# Designing a nanobody for a winged helix-turn-helix surface

The target is a winged helix-turn-helix domain-containing protein from *Nocardia amikacinitolerans*, a member of a fold family best known for binding DNA. The binder is a nanobody of 118 residues. All the structures and all the effects on binding described here come from a structure prediction model, not from a laboratory test.

The site poses a mixed chemical problem. Target residues Phe6, Leu9 and Met13 offer a greasy helical surface, but Glu10 sits among them, and Glu17 and Arg18 add charge nearby. A binder has to cover the oil without burying unpaired charge.

Target sequence: MCATEFGLLEYLMVNAERVVSKQQIIDRVRGGEKGRDGRVVETFISQLRRKVDTGHPPPIHAIRGVGYTLRLTSDRS

In the starting design, binder residues Leu33 and Tyr100 cover target Phe6 and Leu9, binder Glu44 forms a salt bridge with target Arg18, and binder Trp108 sits against target Ala16, Glu17 and Leu72. Residues are numbered sequentially along each chain.

Starting design: QVQLQESGGGLVQAGGSLRLSCAASGTISRIHLSGWYRQAPGKEREFVATIDSDGSPLYADSVKGRFTISRDNAKNTVYLQMNSLKPEDTAVYYCAVADYYYYLLAYWGQGTQVTVSS

Co-folded model of the target and the binder:
């Protein structure tokens, strides 16, 4: 069994730029070690976002009342 | 900062093959997820394949058995081998990277056109 946070990142990557609901995330990580509570999702999201203290915006965005999205940066330099 | 450059696209007849490459320049960790996505005209960008740092792939159902994702860590390059191509595979193909070793960074490439004629 892979770490649940890696599976969450993979799920967000599969759905890059799309909003996934908290319930979809719970269902995706269901059967893992962390159980099926929405607070588990928030904990995993926080761990993935951990201390981004550079000038870069955090790539995981919470969409209030809807869910989360992984936004990727385009480099057009 | 990381820049991603796709290459290997082109025009091919149905049933043919192409191999796409995505080269990363700049600083990227050895532990990251890489993926390929595609966008046909008038459609949303859709997932094609991902590969993790251990080489474990995941594919969209529409490409399973025809496409193979792989990576060369020494070159910071990810490949998409596309076999048995269909006109429905015609799209701009984008690579993407999510690097999460120290903190999470996520990038798109610029895209490469694949056109499959019938």

Each design below mutates the running best. If it is predicted to bind better, it becomes the new running best; otherwise its mutations are dropped.

## Y101E + Y102E + Y103I

Does Y101E + Y102E + Y103I leave binding unchanged?

Result: No, predicted binding goes down.

All three positions are in CDR3. Tyr101 and Tyr102 have no steady target contact in the running best, while Tyr103 packs against target Thr54. The model no longer settles on a clear interface for the variant, so no new contacts can be read. Two added negative charges and a lost aromatic ring may both contribute, but the mutations came together.

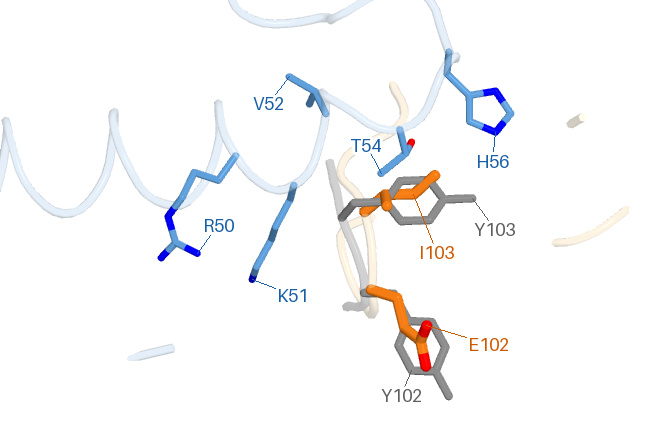
Y103I and Y102E near target Arg50, Lys51, Val52, Thr54 and His56, with old side chains gray, new ones orange and target residues blue. Dashes in these pictures mark polar contacts in a single prediction; the text counts only contacts that most of the models share.

## D52Y + Y100V + Y102D

Does the D52Y + Y100V + Y102D variant bind the target more tightly than the running best does?

Result: No, much less tightly, by prediction.

Asp52 in CDR2 packs on target Phe6, and Tyr100 in CDR3 covers Phe6 and Leu9. Tyr102 has no steady contact. The variant's placement on the target is uncertain, so its contacts are unknown. One plausible reason is that valine, smaller than tyrosine and without a ring, covers less of the greasy helix.

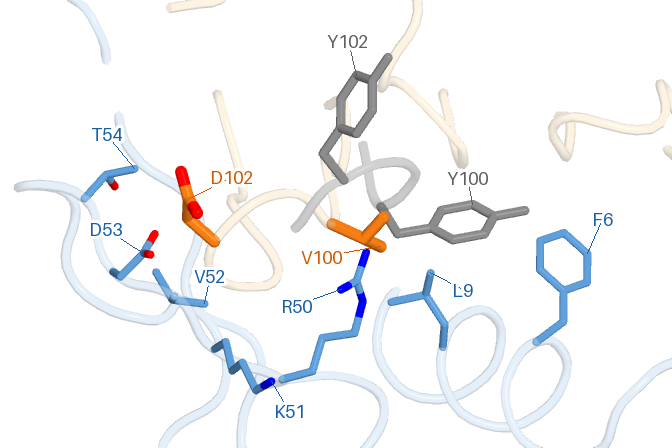
Y100V and Y102D laid onto the earlier design's pose, with target Phe6, Leu9, Lys51 and Asp53 among the residues drawn.

## L33W + A96Y + Y100F + Y107V

Is the L33W + A96Y + Y100F + Y107V variant predicted to be an improvement on the running best?

Result: No, a large step backward.

Leu33 in CDR1 packs on target Phe6, Leu9 and Glu10. In CDR3, Ala96 only grazes Met13 and Leu72, Tyr100 covers Phe6 and Leu9, and Tyr107 rests on Thr73. None of these contacts can be confirmed in the variant, whose pose is unreliable. The much larger side chains at 33 and 96 may crowd the surface, though four changes at once leave the cause open.

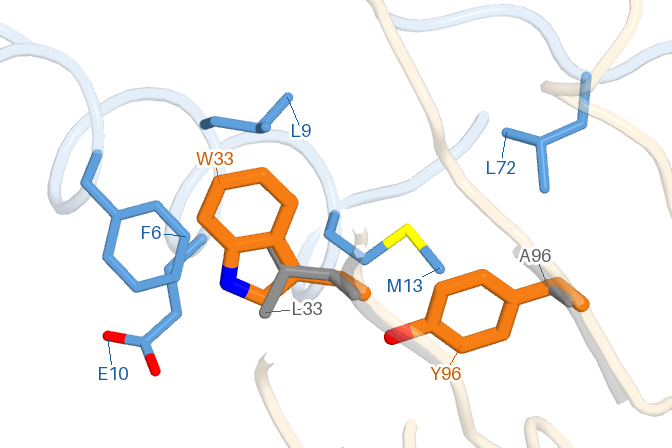
L33W and A96Y laid onto the earlier design's pose, near target Phe6, Leu9, Glu10, Met13 and Leu72.

## A98L + L105Y + A106G

Does predicted binding rise after A98L + L105Y + A106G?

Result: Yes, it rises, and this variant becomes the running best.

All three mutations are in CDR3. Ala98 touched only target Met13; Leu98 now packs on Leu9, Met13 and Leu70. Residue 105 moves from His56 to Val52 as leucine becomes tyrosine. Gly106 gives up its packing on Leu72 but keeps a backbone-to-backbone hydrogen bond with Thr73. The larger greasy side chain at 98 probably helps by covering more of a greasy patch, although no variant isolates it.

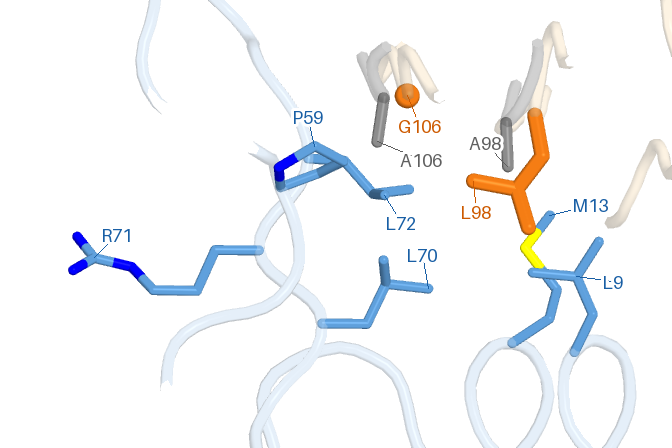
A106G and A98L near target Leu9, Met13, Pro59, Leu70, Arg71 and Leu72.

## G35I + L98F + G106A + Y107F

Does the G35I + L98F + G106A + Y107F variant bind the target more or less avidly than the running best?

Result: Far less avidly, by prediction.

Gly35 in CDR1 lies lightly against target Met13. In CDR3, Leu98 packs on Leu9, Met13 and Leu70, Gly106 holds its backbone bond with Thr73, and Tyr107 makes slight contact with Leu72 and Thr73. The variant yields no dependable interface to compare. Added bulk at 35 and 98 may not fit, but the data cannot separate the four changes.

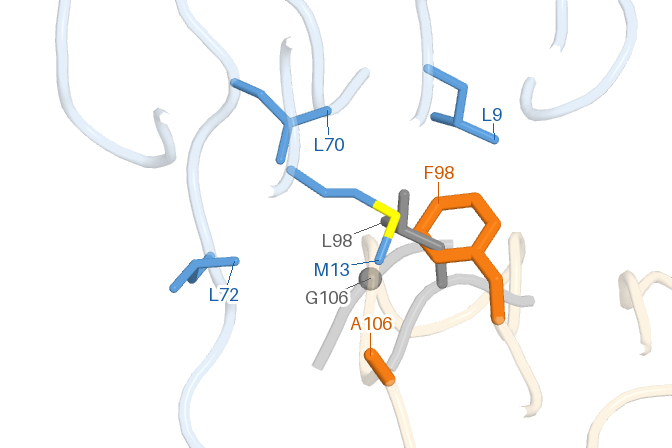
L98F and G106A near target Leu9, Met13, Leu70 and Leu72.

## R30S + I31R + Y101G + Y107W

Does R30S + I31R + Y101G + Y107W leave binding unchanged?

Result: No, predicted binding goes up by a large margin, and this variant becomes the running best.

Residues 30 and 31 in CDR1 have no steady target contact before or after. In CDR3, Gly101 now brushes Lys51, and Trp107 keeps the light touch on Leu72 and Thr73 that Tyr107 had. The clearer gains are at unmutated binder residues: Leu104 forms a backbone-to-backbone hydrogen bond with Lys51, and Tyr105 hydrogen-bonds to Asp53. Against that, binder Asp52 now lies close to the like-charged Glu10. The new hydrogen bonds may explain part of the gain, but not which mutation brought it.

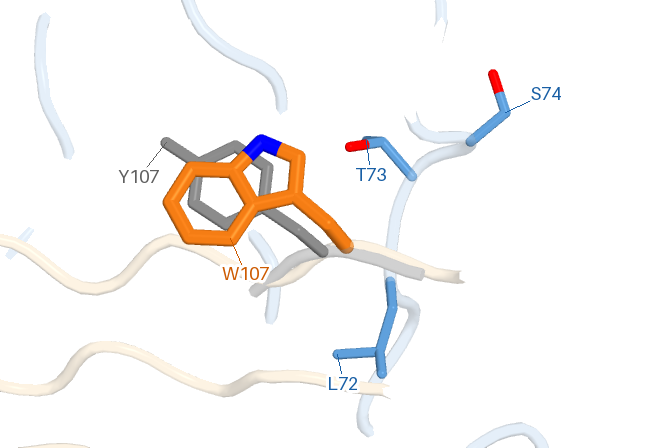
Y107W near target Leu72, Thr73 and Ser74.

## G35V + L58F + G101V

Does the G35V + L58F + G101V variant bind the target more tightly than the running best does?

Result: No, far less tightly, by prediction.

Gly35 grazes target Met13, Leu58 in CDR2 packs on Glu10, and Gly101 brushes Lys51. The model offers no trustworthy arrangement for the variant. All three mutations add size where the running best has a smaller side chain or none, so crowding is a reasonable suspicion.

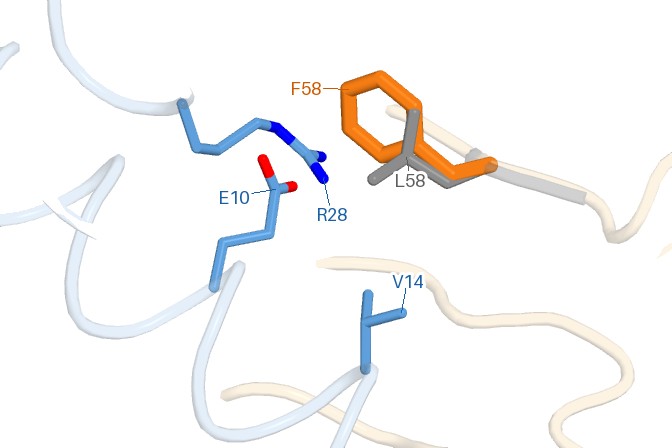
L58F laid onto the earlier design's pose, near target Glu10, Val14 and Arg28.

## Y100T + Y103L + Y105A + G106R

Is the Y100T + Y103L + Y105A + G106R variant predicted to be an improvement on the running best?

Result: No, a large step backward.

These CDR3 residues do much of the work. Tyr100 packs on target Met1, Phe6 and Leu9; Tyr103 on Lys51, Val52 and Asp53; Tyr105 on Asp53 and His56, with a hydrogen bond to Asp53. Gly106 bonds to Thr73 through its backbone. With the variant, the interface cannot be resolved. Losing three aromatic rings together likely strips away much of the contact surface.

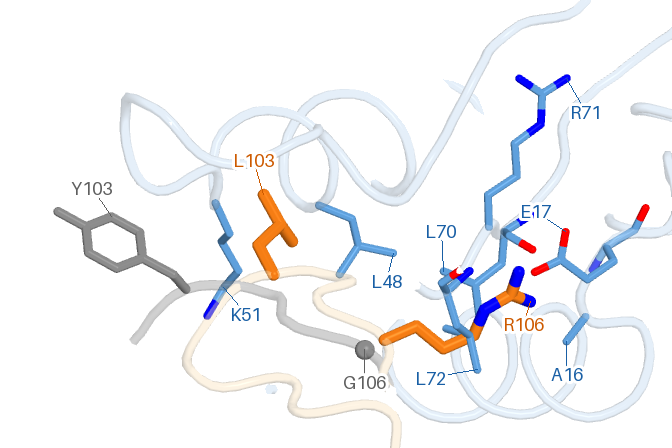
Y103L and G106R laid onto the earlier design's pose, with target Glu17, Lys51, Arg71 and Leu72 among the residues drawn.

## D54G + S56G + Y103H + W107Y

Does predicted binding rise after D54G + S56G + Y103H + W107Y?

Result: No, it falls.

Residues 54 and 56 in CDR2 have no steady contact in either design, and residue 107 keeps its faint touch on target Leu72 and Thr73. The visible change is at 103: tyrosine's packing on Lys51, Val52 and Asp53 gives way to a histidine hydrogen bond to Thr54. Nearby, Leu104 loses its backbone bond with Lys51 and Tyr105 loses its bond to Asp53. The smaller histidine ring probably covers less of this edge.

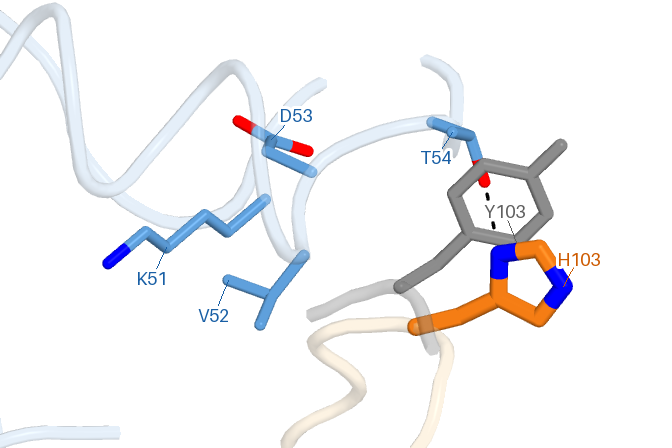
Y103H near target Lys51, Val52, Asp53 and Thr54.

## S56G + G101D + Y105D + W107Y

Does the S56G + G101D + Y105D + W107Y variant bind the target more or less avidly than the running best?

Result: Far less avidly, by prediction.

Tyr105 had packed on target Asp53 and His56 and hydrogen-bonded to Asp53; Asp105 makes no steady contact. Asp101 loses the light touch on Lys51, and Tyr103 no longer packs on Lys51 or Val52. Residue 56 stays out of contact, and residue 107 is little changed. Placing a negative charge at 105, near negative Asp53, is a likely source of repulsion.

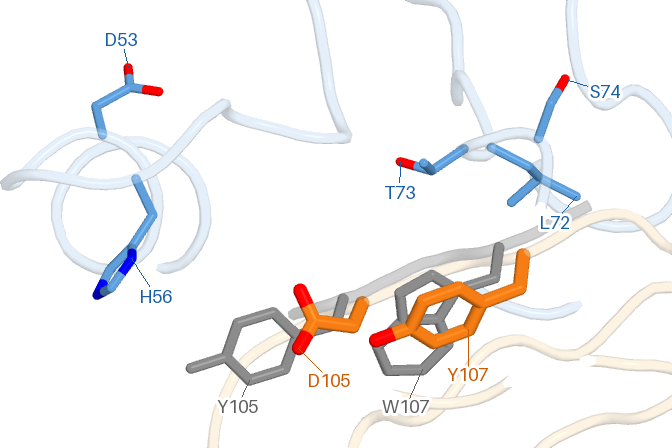
Y105D and W107Y near target Asp53, His56, Leu72, Thr73 and Ser74.

## L98K + G101S + Y102D + Y103G

Does L98K + G101S + Y102D + Y103G leave binding unchanged?

Result: No, predicted binding goes down sharply.

Leu98 packs on target Leu9, Met13 and Leu70, and Tyr103 on Lys51, Val52 and Asp53; Gly101 and Tyr102 only brush Lys51. The variant's binding mode is too uncertain to show what replaces them. Lysine's positive charge is probably a poor match for the greasy patch under residue 98.

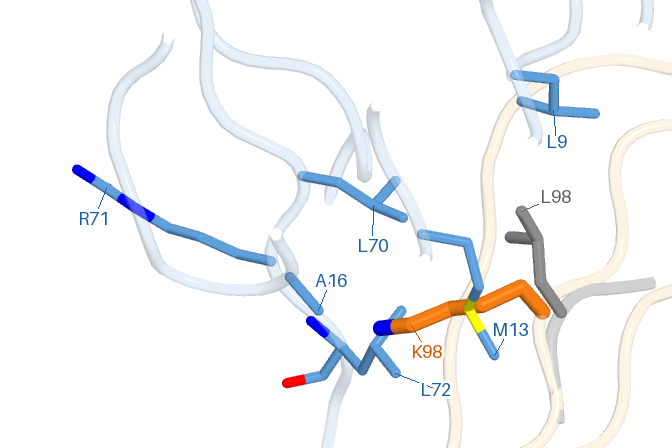
L98K laid onto the earlier design's pose, near target Leu9, Met13, Ala16, Leu70, Arg71 and Leu72.

## L58F + Y103R + L104R + G106L

Does the L58F + Y103R + L104R + G106L variant bind the target more tightly than the running best does?

Result: No, far less tightly, by prediction.

Leu104 is a hub, packing on target Leu9, Leu48, Lys51, Pro59 and Ile60. Around it, Leu58 packs on Glu10, Tyr103 lies on Lys51, Val52 and Asp53, and Gly106 bonds to Thr73. No settled interface emerges for the variant. Arginine at 104 would put a positive charge among greasy residues and near positive Lys51, which probably hurts.

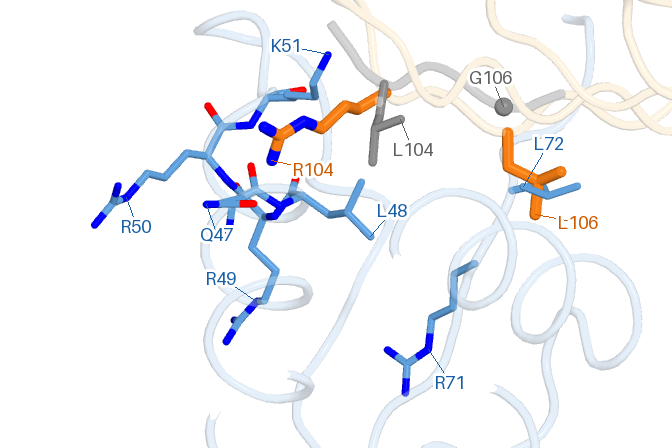
L104R and G106L laid onto the earlier design's pose, with target Leu48, Arg50, Lys51 and Leu72 among the residues drawn.

## Y103R + Y105L + G106A

Is the Y103R + Y105L + G106A variant predicted to be an improvement on the running best?

Result: No, a step backward.

Arg103 does gain a salt bridge with target Asp53, but it no longer packs on Lys51 or Val52. Leu105 makes no steady contact, where Tyr105 had held Asp53 and His56. Ala106 packs on Leu72 and keeps one of the two backbone bonds to Thr73. Leu104 also loses its backbone bond with Lys51. One new charge pair apparently does not repay these losses.

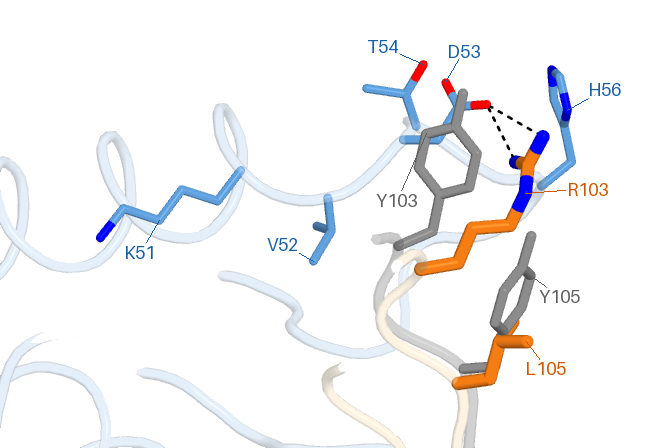
Y103R and Y105L near target Lys51, Val52, Asp53, Thr54 and His56.

## G35L + D52E + L104F + Y105F

Does predicted binding rise after G35L + D52E + L104F + Y105F?

Result: No, it falls steeply.

Gly35 grazes target Met13, Asp52 sits near like-charged Glu10, Leu104 packs on Leu9, Leu48, Lys51, Pro59 and Ile60, and Tyr105 bonds to Asp53. The variant's pose is not clear enough to trace these contacts. Phenylalanine at 105 keeps the ring but lacks the hydroxyl, so its side chain cannot replace the hydrogen bond to Asp53.

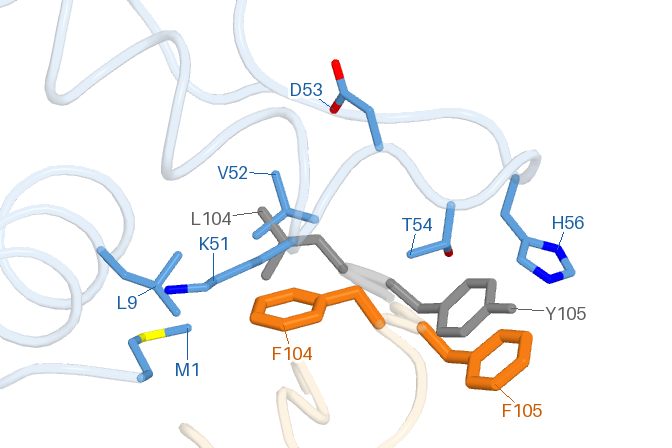
L104F and Y105F near target Met1, Leu9, Lys51, Val52, Asp53, Thr54 and His56.

## S34N + L98I + Y103I + G106S

Does the S34N + L98I + Y103I + G106S variant bind the target more or less avidly than the running best?

Result: Far less avidly, by prediction.

Ser34 in CDR1 only skims target Met13. Leu98 covers Leu9, Met13 and Leu70, Tyr103 lies on Lys51, Val52 and Asp53, and Gly106 bonds to Thr73. The variant gives no reliable contacts. L98I is a mild change, still greasy and similar in size, so the contacts alone do not explain so large a drop; the lost aromatic ring at 103 may matter more.

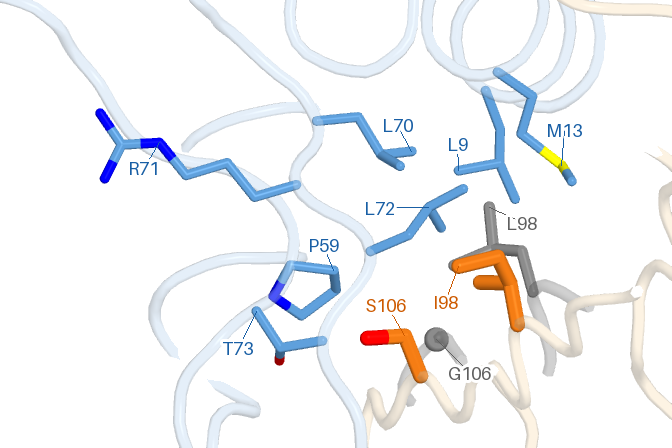
L98I and G106S near target Leu9, Met13, Pro59, Leu70, Arg71, Leu72 and Thr73.

## L33Y + G101W + L104V + W107M

Does L33Y + G101W + L104V + W107M leave binding unchanged?

Result: No, predicted binding goes down by a large margin.

Here the new contacts are visible. Tyr33 hydrogen-bonds to the backbone of target Phe6 and packs on Leu9 and Glu10, but loses its packing on Phe6 and Met13. Trp101 finds no steady contact, while Met107 packs on Thr73. Val104 keeps only Val52, where Leu104 had reached five target residues and bonded to Lys51. Valine's smaller side chain probably cannot span that pocket.

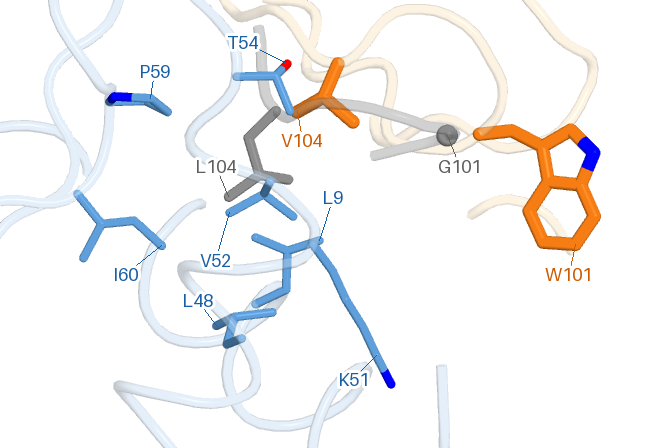
L104V and G101W near target Leu9, Leu48, Lys51, Val52, Thr54, Pro59 and Ile60.

## The best design

The overall best is the R30S + I31R + Y101G + Y107W design, which also carries A98L + L105Y + A106G. It is predicted to bind far better than the starting design, with a confidently modelled interface.

Final design: QVQLQESGGGLVQAGGSLRLSCAASGTISSRHLSGWYRQAPGKEREFVATIDSDGSPLYADSVKGRFTISRDNAKNTVYLQMNSLKPEDTAVYYCAVLDYGYYLYGWWGQGTQVTVSS

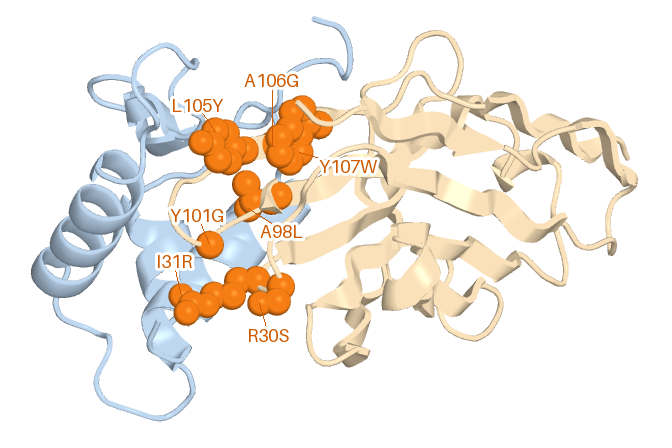
The whole final complex, with the target pale blue, the binder pale orange and the side chains that differ from the start shown as orange spheres.

## What this target wants from a binder

The predictions favor a greasy core ringed by aromatic and polar contacts. Leucine at binder positions 33, 98 and 104 suits target Phe6, Leu9, Met13, Leu48, Ile60 and Leu70. Every replacement tried for Leu98 or Leu104, whether charged, aromatic or branched, came in a design that fell far behind.

Tyrosine is favored at 100, over Met1, Phe6 and Leu9; at 103, along Lys51, Val52 and Asp53; and at 105, where it packs and hydrogen-bonds with Asp53. A salt bridge from Arg103 did not make up for the accompanying losses. At 106, glycine goes with backbone bonds to Thr73, and larger residues there never accompanied a gain once it was in place.

The predictions also advise against bulk at 35 and 101, phenylalanine at 58, and negative charge at 105. Tryptophan at 107 came with the largest gain, but its own contacts barely differ from tyrosine's. Asp52 remains an open question: it sits near like-charged Glu10, yet neither tyrosine nor glutamate appeared in a better design. Since mutations were always tried in groups, these are preferences to test one at a time, not settled rules.